The target is [ribosomal protein bS18]-alanine N-acetyltransferase from Betaproteobacteria.

Target sequence: MQFSNFKEHDLSAIELIENEVHAYPWTRGNFLDSIKSSHTCLMMKLNEEIIGFSVMMFVLDECHLLNMSIKKSMQKKGHGSHFLKEMIQRARLAHSKTIYLEVRISNHAAIHLYDKYGFNEMSIRKDYYRAKEGREDAVLMGLVI

Starting binder sequence: HRDGDVRLVAVLVNAAKRRVAIIPKAGERYFLTFWDAAARTRRDFDPDPDLDYYLDVARRLLAQ

Co-folded model of the target and the binder:
Amino acid sequence: MQFSNFKEHDLSAIELIENEVHAYPWTRGNFLDSIKSSHTCLMMKLNEEIIGFSVMMFVLDECHLLNMSIKKSMQKKGHGSHFLKEMIQRARLAHSKTIYLEVRISNHAAIHLYDKYGFNEMSIRKDYYRAKEGREDAVLMGLVI
Amino acid sequence: HRDGDVRLVAVLVNAAKRRVAIIPKAGERYFLTFWDAAARTRRDFDPDPDLDYYLDVARRLLAQ
């Protein structure tokens, strides 16, 4: 398992994963904004194949996990846990004290994963996400590290 | 995960006082989260459609 930064030339592969796994995916412009903003843009490779990616923003002693996505065919194989551990380690090495993330209230699998790694629910952002009918609440979760 | 229609329209920092304000836009509304690391406090504000209002609130909180 290998981790490296993704850049603009990787975006065709990154977007394939993003479009496959999210109903309301990031656009190329969103990814370019993160790259230009010097966010930490990571890809996870298995045997030279990109199987996942993440985007983290570091502000003072905080890490904000903006996106973590695993290729659909590679889900439910422990790769999400592996990637989350790597991201927590990178946040520690960057001297972050807290990691924050947002997640759809209906995403029970992701919430369970985050809870397993010590993230706690901090607040609800009502009607934050697009949904098929109206909007969906977000859970804001945090981890002290 | 941030959805593709959610934009961070402002990330404002006062490094000297160790304060951060983040304003995402989701739909027609803006959210504001404020962190004060020195006081160890976090404030989440109800969403509001007025960006200029939340920019003003954020700037005041950062400077206090």

All structures here are models, and every effect on binding is predicted from them rather than measured.

What happens if we change R to V at position 18, on the binder's second strand? Predicted binding is far weaker. The binder's R18 forms a salt bridge with the target's D61, though it also lies near the like-charged K97. Valine cannot make that bridge, which may explain the loss, but the variant cannot be placed reliably on the target, so its contacts are unknown. The starting design remains the current lead.

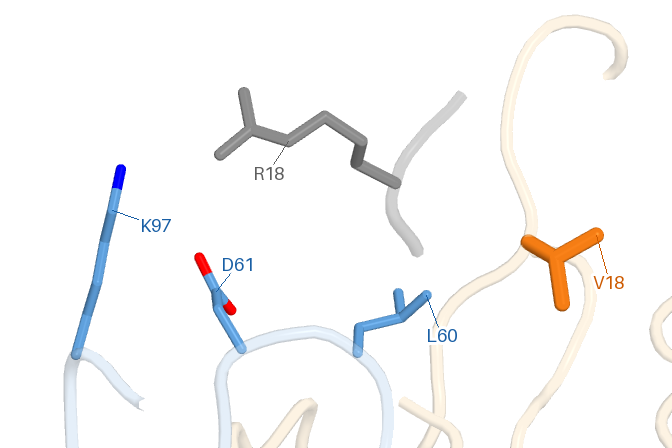
R to V at position 18, laid onto the earlier pose, with the old side chain in gray, the new in orange, and target residues L60, D61 and K97 in blue. Here and below, any dashes link polar atoms that lie close in one sampled model; the text follows the consensus of the predictions, so the two can differ.

How about W to Y at position 35, on the third strand? This brings a predicted gain and becomes the current lead. Both rings rest against the target's E62, H64 and Y100, so the contacts alone do not explain the difference. Perhaps a smaller ring tipped with a hydroxyl suits this partly polar patch better.

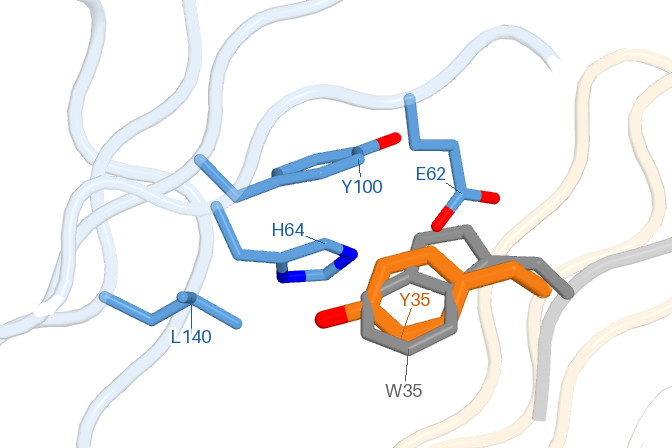
W to Y at position 35, with target residues E62, H64, Y100 and L140.

On the fourth strand, what does R to S at position 42 do? The prediction hardly moves, and arginine stays. Its long side chain lies against the target's M122 and L140 and hydrogen bonds to S123 and the M122 backbone, whereas serine only grazes M122. Meanwhile the binder's D44 gains contact with the target's S123 and a salt bridge to R125, which may compensate.

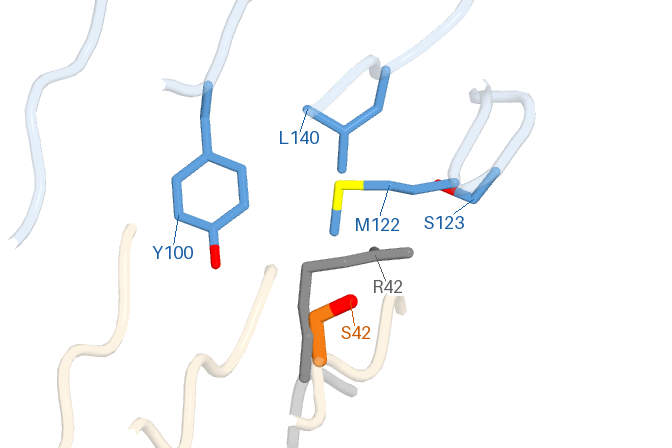
R to S at position 42, with target residues Y100, M122, S123 and L140.

What would you expect from V to A at position 11, on the first strand? The calculation disfavors it, so valine is retained. Valine sits against the target's nonpolar M57 and V59. Alanine makes no lasting contact, and the binder's I22 also loses touch with the target's H64. The likely lesson is that a methyl group is too short to cover this hydrophobic surface.

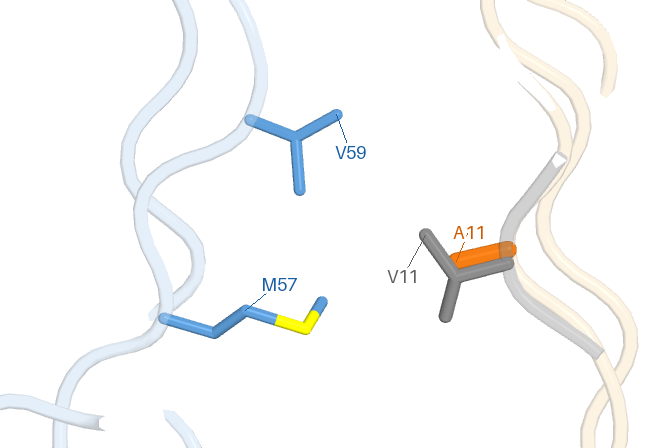
V to A at position 11, with target residues M57 and V59.

How does D to Q at position 5, in the binder's opening loop, fare? It gives a predicted loss and is dropped. In the current lead, aspartate lies against the target's R130 and forms a salt bridge with it, while neutral glutamine merely brushes that residue. Contacts also shift around the binder's R42 and D44, but the simplest reading is that a negative charge is useful here.

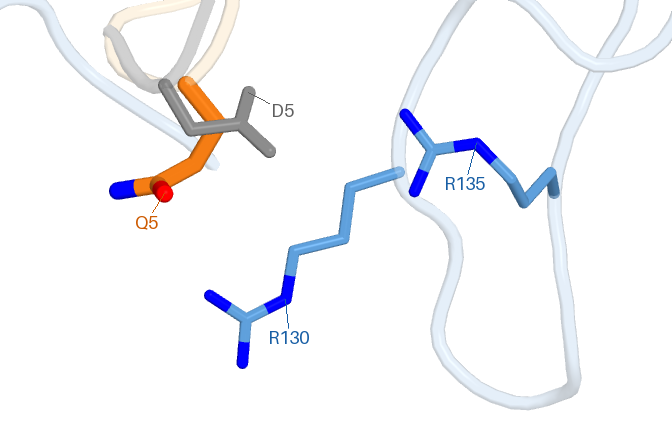
D to Q at position 5, with target residues R130 and R135.

What if a round combines H to Y at position 1, at the start of the chain, with A to L at position 26, on the second strand? The predicted loss is large, and neither is kept. The binder's H1 hydrogen bonds to the target's E18, H22 and N67, with backbone hydrogen bonds involving E102 and Y129. Tyrosine retains only the packing against N67. At position 26, alanine and leucine both touch the target's Y128. The vanished polar network is the likelier cause, although the mutations are not tested apart.

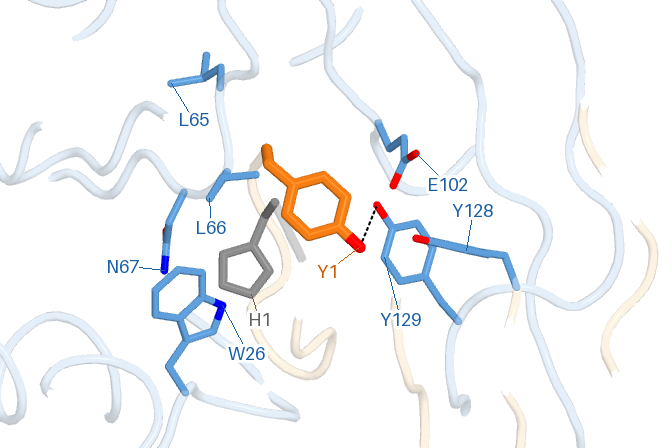
H to Y at position 1, with nearby target residues including W26, N67, E102 and Y129.

And A to E at position 15, in a loop, together with P to D at position 24, on the second strand? Predicted binding is stronger, and both enter the current lead. Position 15 only skims the target's L60, before and after. At position 24, proline's packing against the target's Y128 gives way to a hydrogen bond with it and a salt bridge to R125, despite the nearby negative E102. The binder's R2 also trades packing on the target's W26 for L66 and pairs with E102, while nearing the positive R125. These polar links plausibly help, but the credit belongs to the pair of mutations.

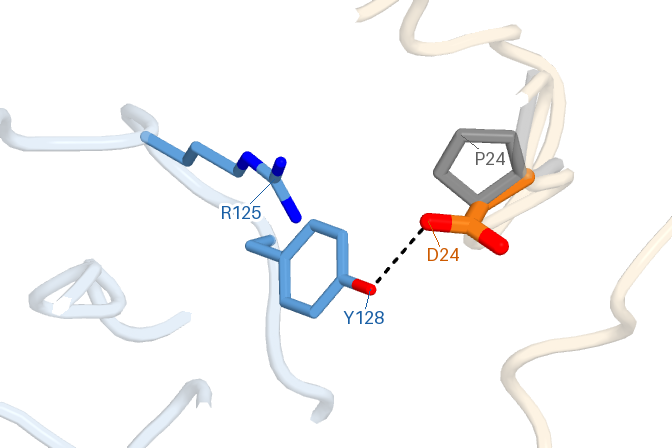
P to D at position 24, with target residues R125 and Y128.

Back in the opening loop, what comes of R to Y at position 2? Predicted binding is about the same, and the current lead stands. Tyrosine gives up the salt bridge to the target's E102, but it adds packing against W26 and removes a positive charge near R125, changes that may cancel. The backbone hydrogen bonds to the target's W26 and L66 survive.

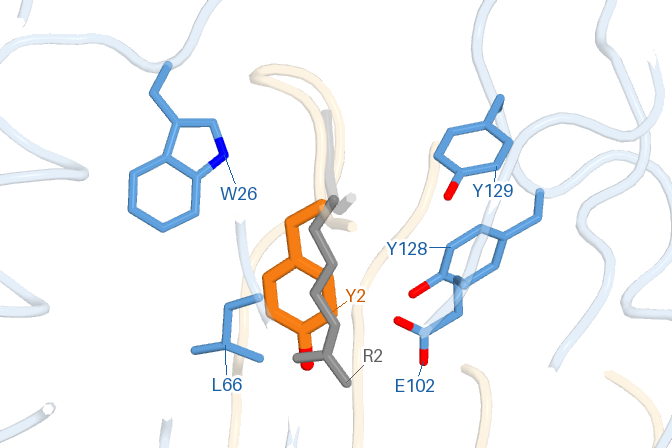
R to Y at position 2, with target residues W26, L66, E102, Y128 and Y129.

What does R to S at position 42 do in this newer background? Again there is no clear predicted gain or loss, and it is not adopted. Serine gives up arginine's hydrogen bonds and nearly all its packing against the target's Y100, M122 and L140. Elsewhere, the target's R125 loses contacts with the binder's D24 and F31 but gains a hydrogen bond with Y35. Arginine seems to contribute less overall than its contacts suggest.

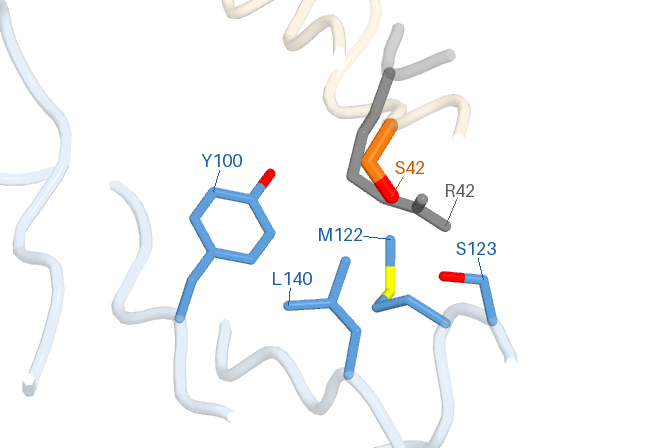
R to S at position 42, beside the target's Y100, M122, S123 and L140.

What about R to V at position 42? This mutation is favored by the calculation and joins the current lead. Valine also forfeits the hydrogen bonds, yet stays snug against the target's Y100, M122 and L140. The comparison with serine and arginine suggests that this patch prefers compact nonpolar packing without a long, flexible, charged side chain. Other shifts may count too: the binder's E15, V20 and D24 settle against the target's L60, E62 and Y128, respectively, while D24 loses its salt bridge.

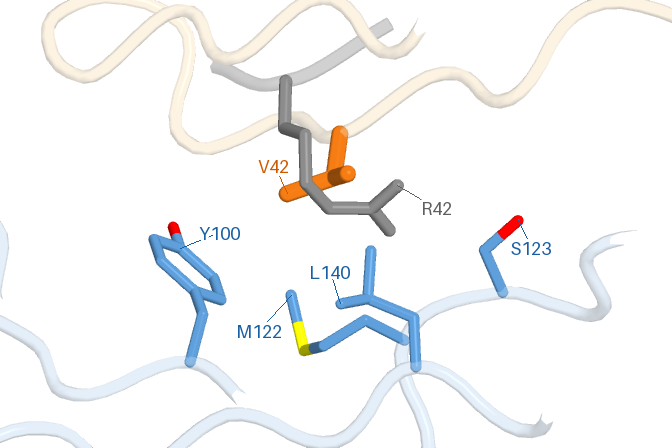
R to V at position 42, with target residues Y100, M122, S123 and L140.

With that valine in place, how does R to Y at position 2 turn out? The calculation is again close to indifferent, so arginine remains. Tyrosine keeps the backbone hydrogen bonds and adds packing against the target's W26, but loses the E102 salt bridge and a hydrogen bond to Y128. Both rounds suggest that the backbone does much of the work here.

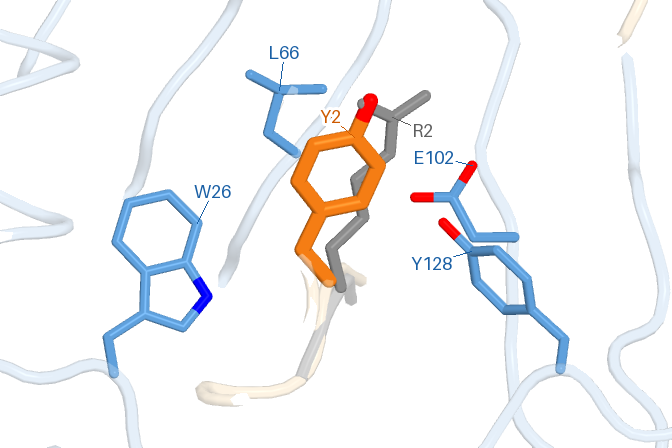
R to Y at position 2, beside the target's W26, L66, E102 and Y128.

What follows from F to L at position 31, on the third strand? Predicted binding is much weaker, and phenylalanine stays. Its ring spans the target's R125, D127 and Y128, while leucine reaches only Y128. The binder's R2 and D24 also lose their hydrogen bonds to that tyrosine. Being hydrophobic is apparently not enough, since a broad, flat ring may both cover this surface and support the neighboring polar contacts.

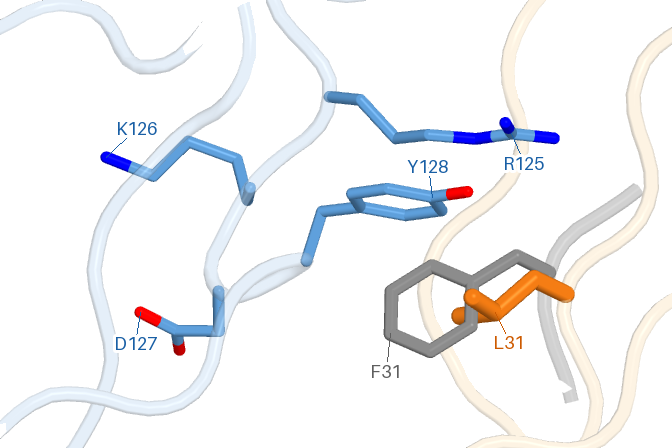
F to L at position 31, with target residues R125, K126, D127 and Y128.

Further along that strand, what is the effect of Y to K at position 35? The result is a predicted loss, and the mutation is set aside. Lysine still touches the target's E62 and Y100 but misses H64, and it forms no salt bridge with E62 despite the opposite charge. A flexible chain seems a poor substitute for a ring in this spot.

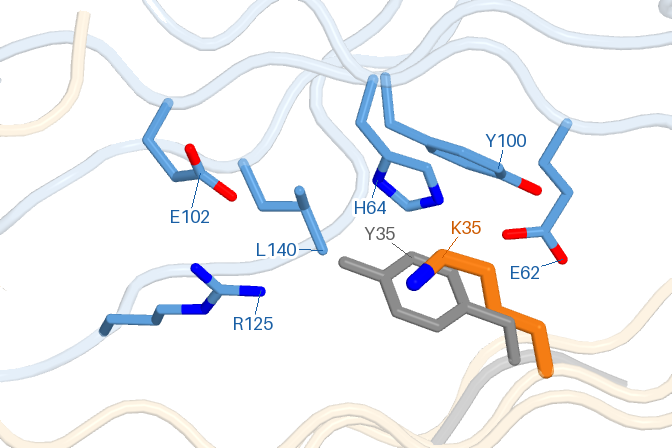
Y to K at position 35, with target residues including E62, H64 and Y100.

Suppose we pair Y to E at position 35 with D to P at position 44, on the fourth strand? The calculation strongly disfavors the pair, and neither goes forward. No dependable model of this complex emerges, so we can reason only from the old contacts. Glutamate would replace a ring with a negative charge near the target's E62. Proline would remove aspartate's hydrogen bond to the target's S123 and salt bridge to R125, and could distort the strand. Either or both might be responsible.

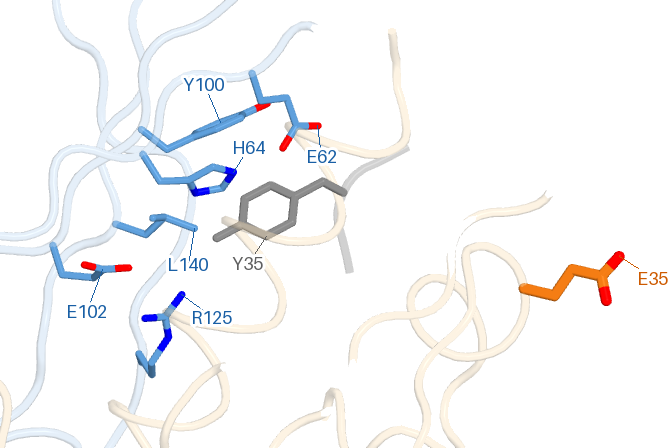
Y to E at position 35, laid onto the earlier pose, with target residues including E62, H64 and Y100.

How does the binder respond to D to Y at position 24? Predicted binding weakens, so aspartate is kept. The new ring still meets the target's Y128 but does not hydrogen bond to it, and the binder's R2 loses its salt bridge to the target's E102 and its own hydrogen bond to Y128. Aspartate may help position that arginine, which would fit the E102 bridge first appearing when proline is replaced.

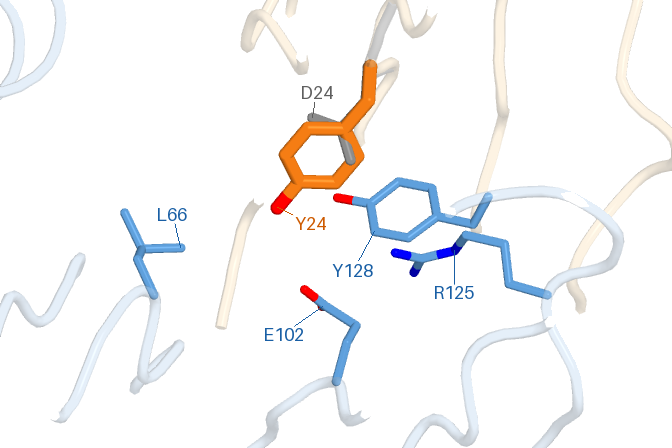
D to Y at position 24, with target residues L66, E102, R125 and Y128.

What of E to K at position 28, in a loop, along with Y to R at position 53, in the helix? The prediction is essentially unchanged, and so is the current lead. Neither position holds a steady contact with the target before or after, which probably explains the indifference.

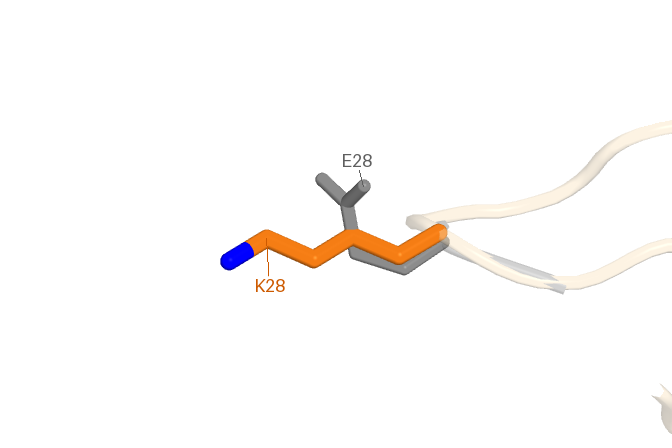
E to K at position 28, with no target residue close enough to be drawn.

What does T to Q at position 33, on the third strand, bring? It brings a large predicted loss and is discarded. Threonine hydrogen bonds to the target's R125, whereas the longer glutamine presses against R125 and L140 without that bond. The binder's D24 regains a salt bridge to the target's R125 but loses its packing on Y128. A short polar side chain may simply fit better, though these contacts do not fully explain the size of the loss.

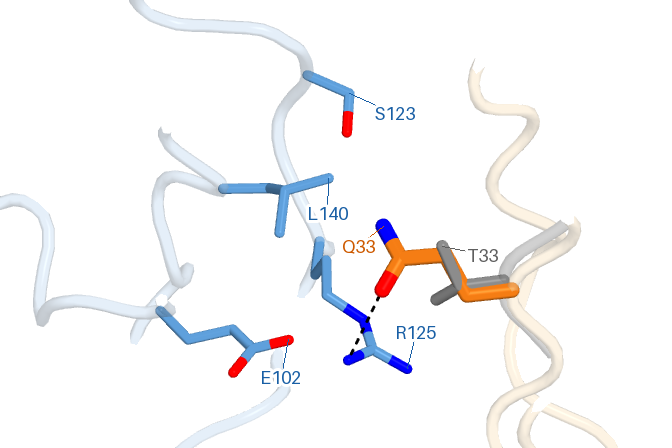
T to Q at position 33, with target residues E102, S123, R125 and L140.

The best design overall carries A to E at position 15, P to D at position 24, W to Y at position 35 and R to V at position 42. Its predicted binding is far stronger than the starting design's, and its interface is modelled with confidence.

Final binder sequence: HRDGDVRLVAVLVNEAKRRVAIIDKAGERYFLTFYDAAARTVRDFDPDPDLDYYLDVARRLLAQ

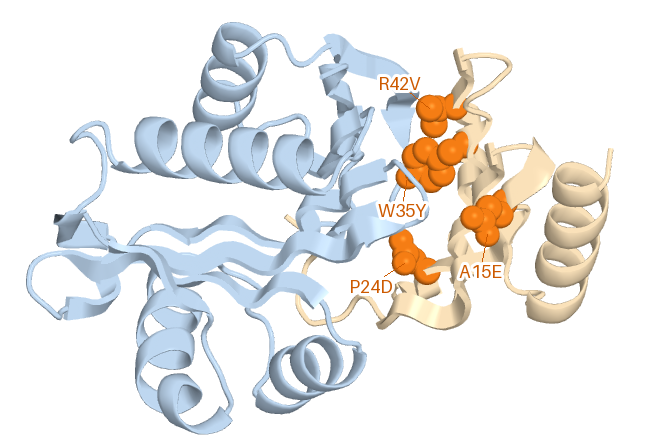
The whole final complex, with the target in pale blue, the binder in pale orange, and the side chains that differ from the start as orange spheres.

So what does this target want from a binder? In the opening loop, the predictions favor a negative charge at position 5, near the target's R130 and R135. They also appear to favor histidine at position 1, bonded to the target's E18, H22 and N67, although that evidence comes from a paired mutation. Position 2 accepts arginine or tyrosine with its backbone bonds intact.

Along the strands, the predictions favor packing of well-matched size: valine at 11 against the target's M57 and V59, phenylalanine at 31 across R125, D127 and Y128, tyrosine at 35 against E62, H64 and Y100, and valine at 42 against Y100, M122 and L140. The preferred polar partners are arginine at 18 for the target's D61, threonine at 33 for R125, and aspartate at 24, introduced together with glutamate at 15, for Y128. The calculations argue against removing the charges at binder positions 5 and 18, shrinking the side chain at 11, replacing the rings at 31 and 35 with the nonaromatic side chains tried, and putting bulkier residues in place of the short polar ones at 24 and 33.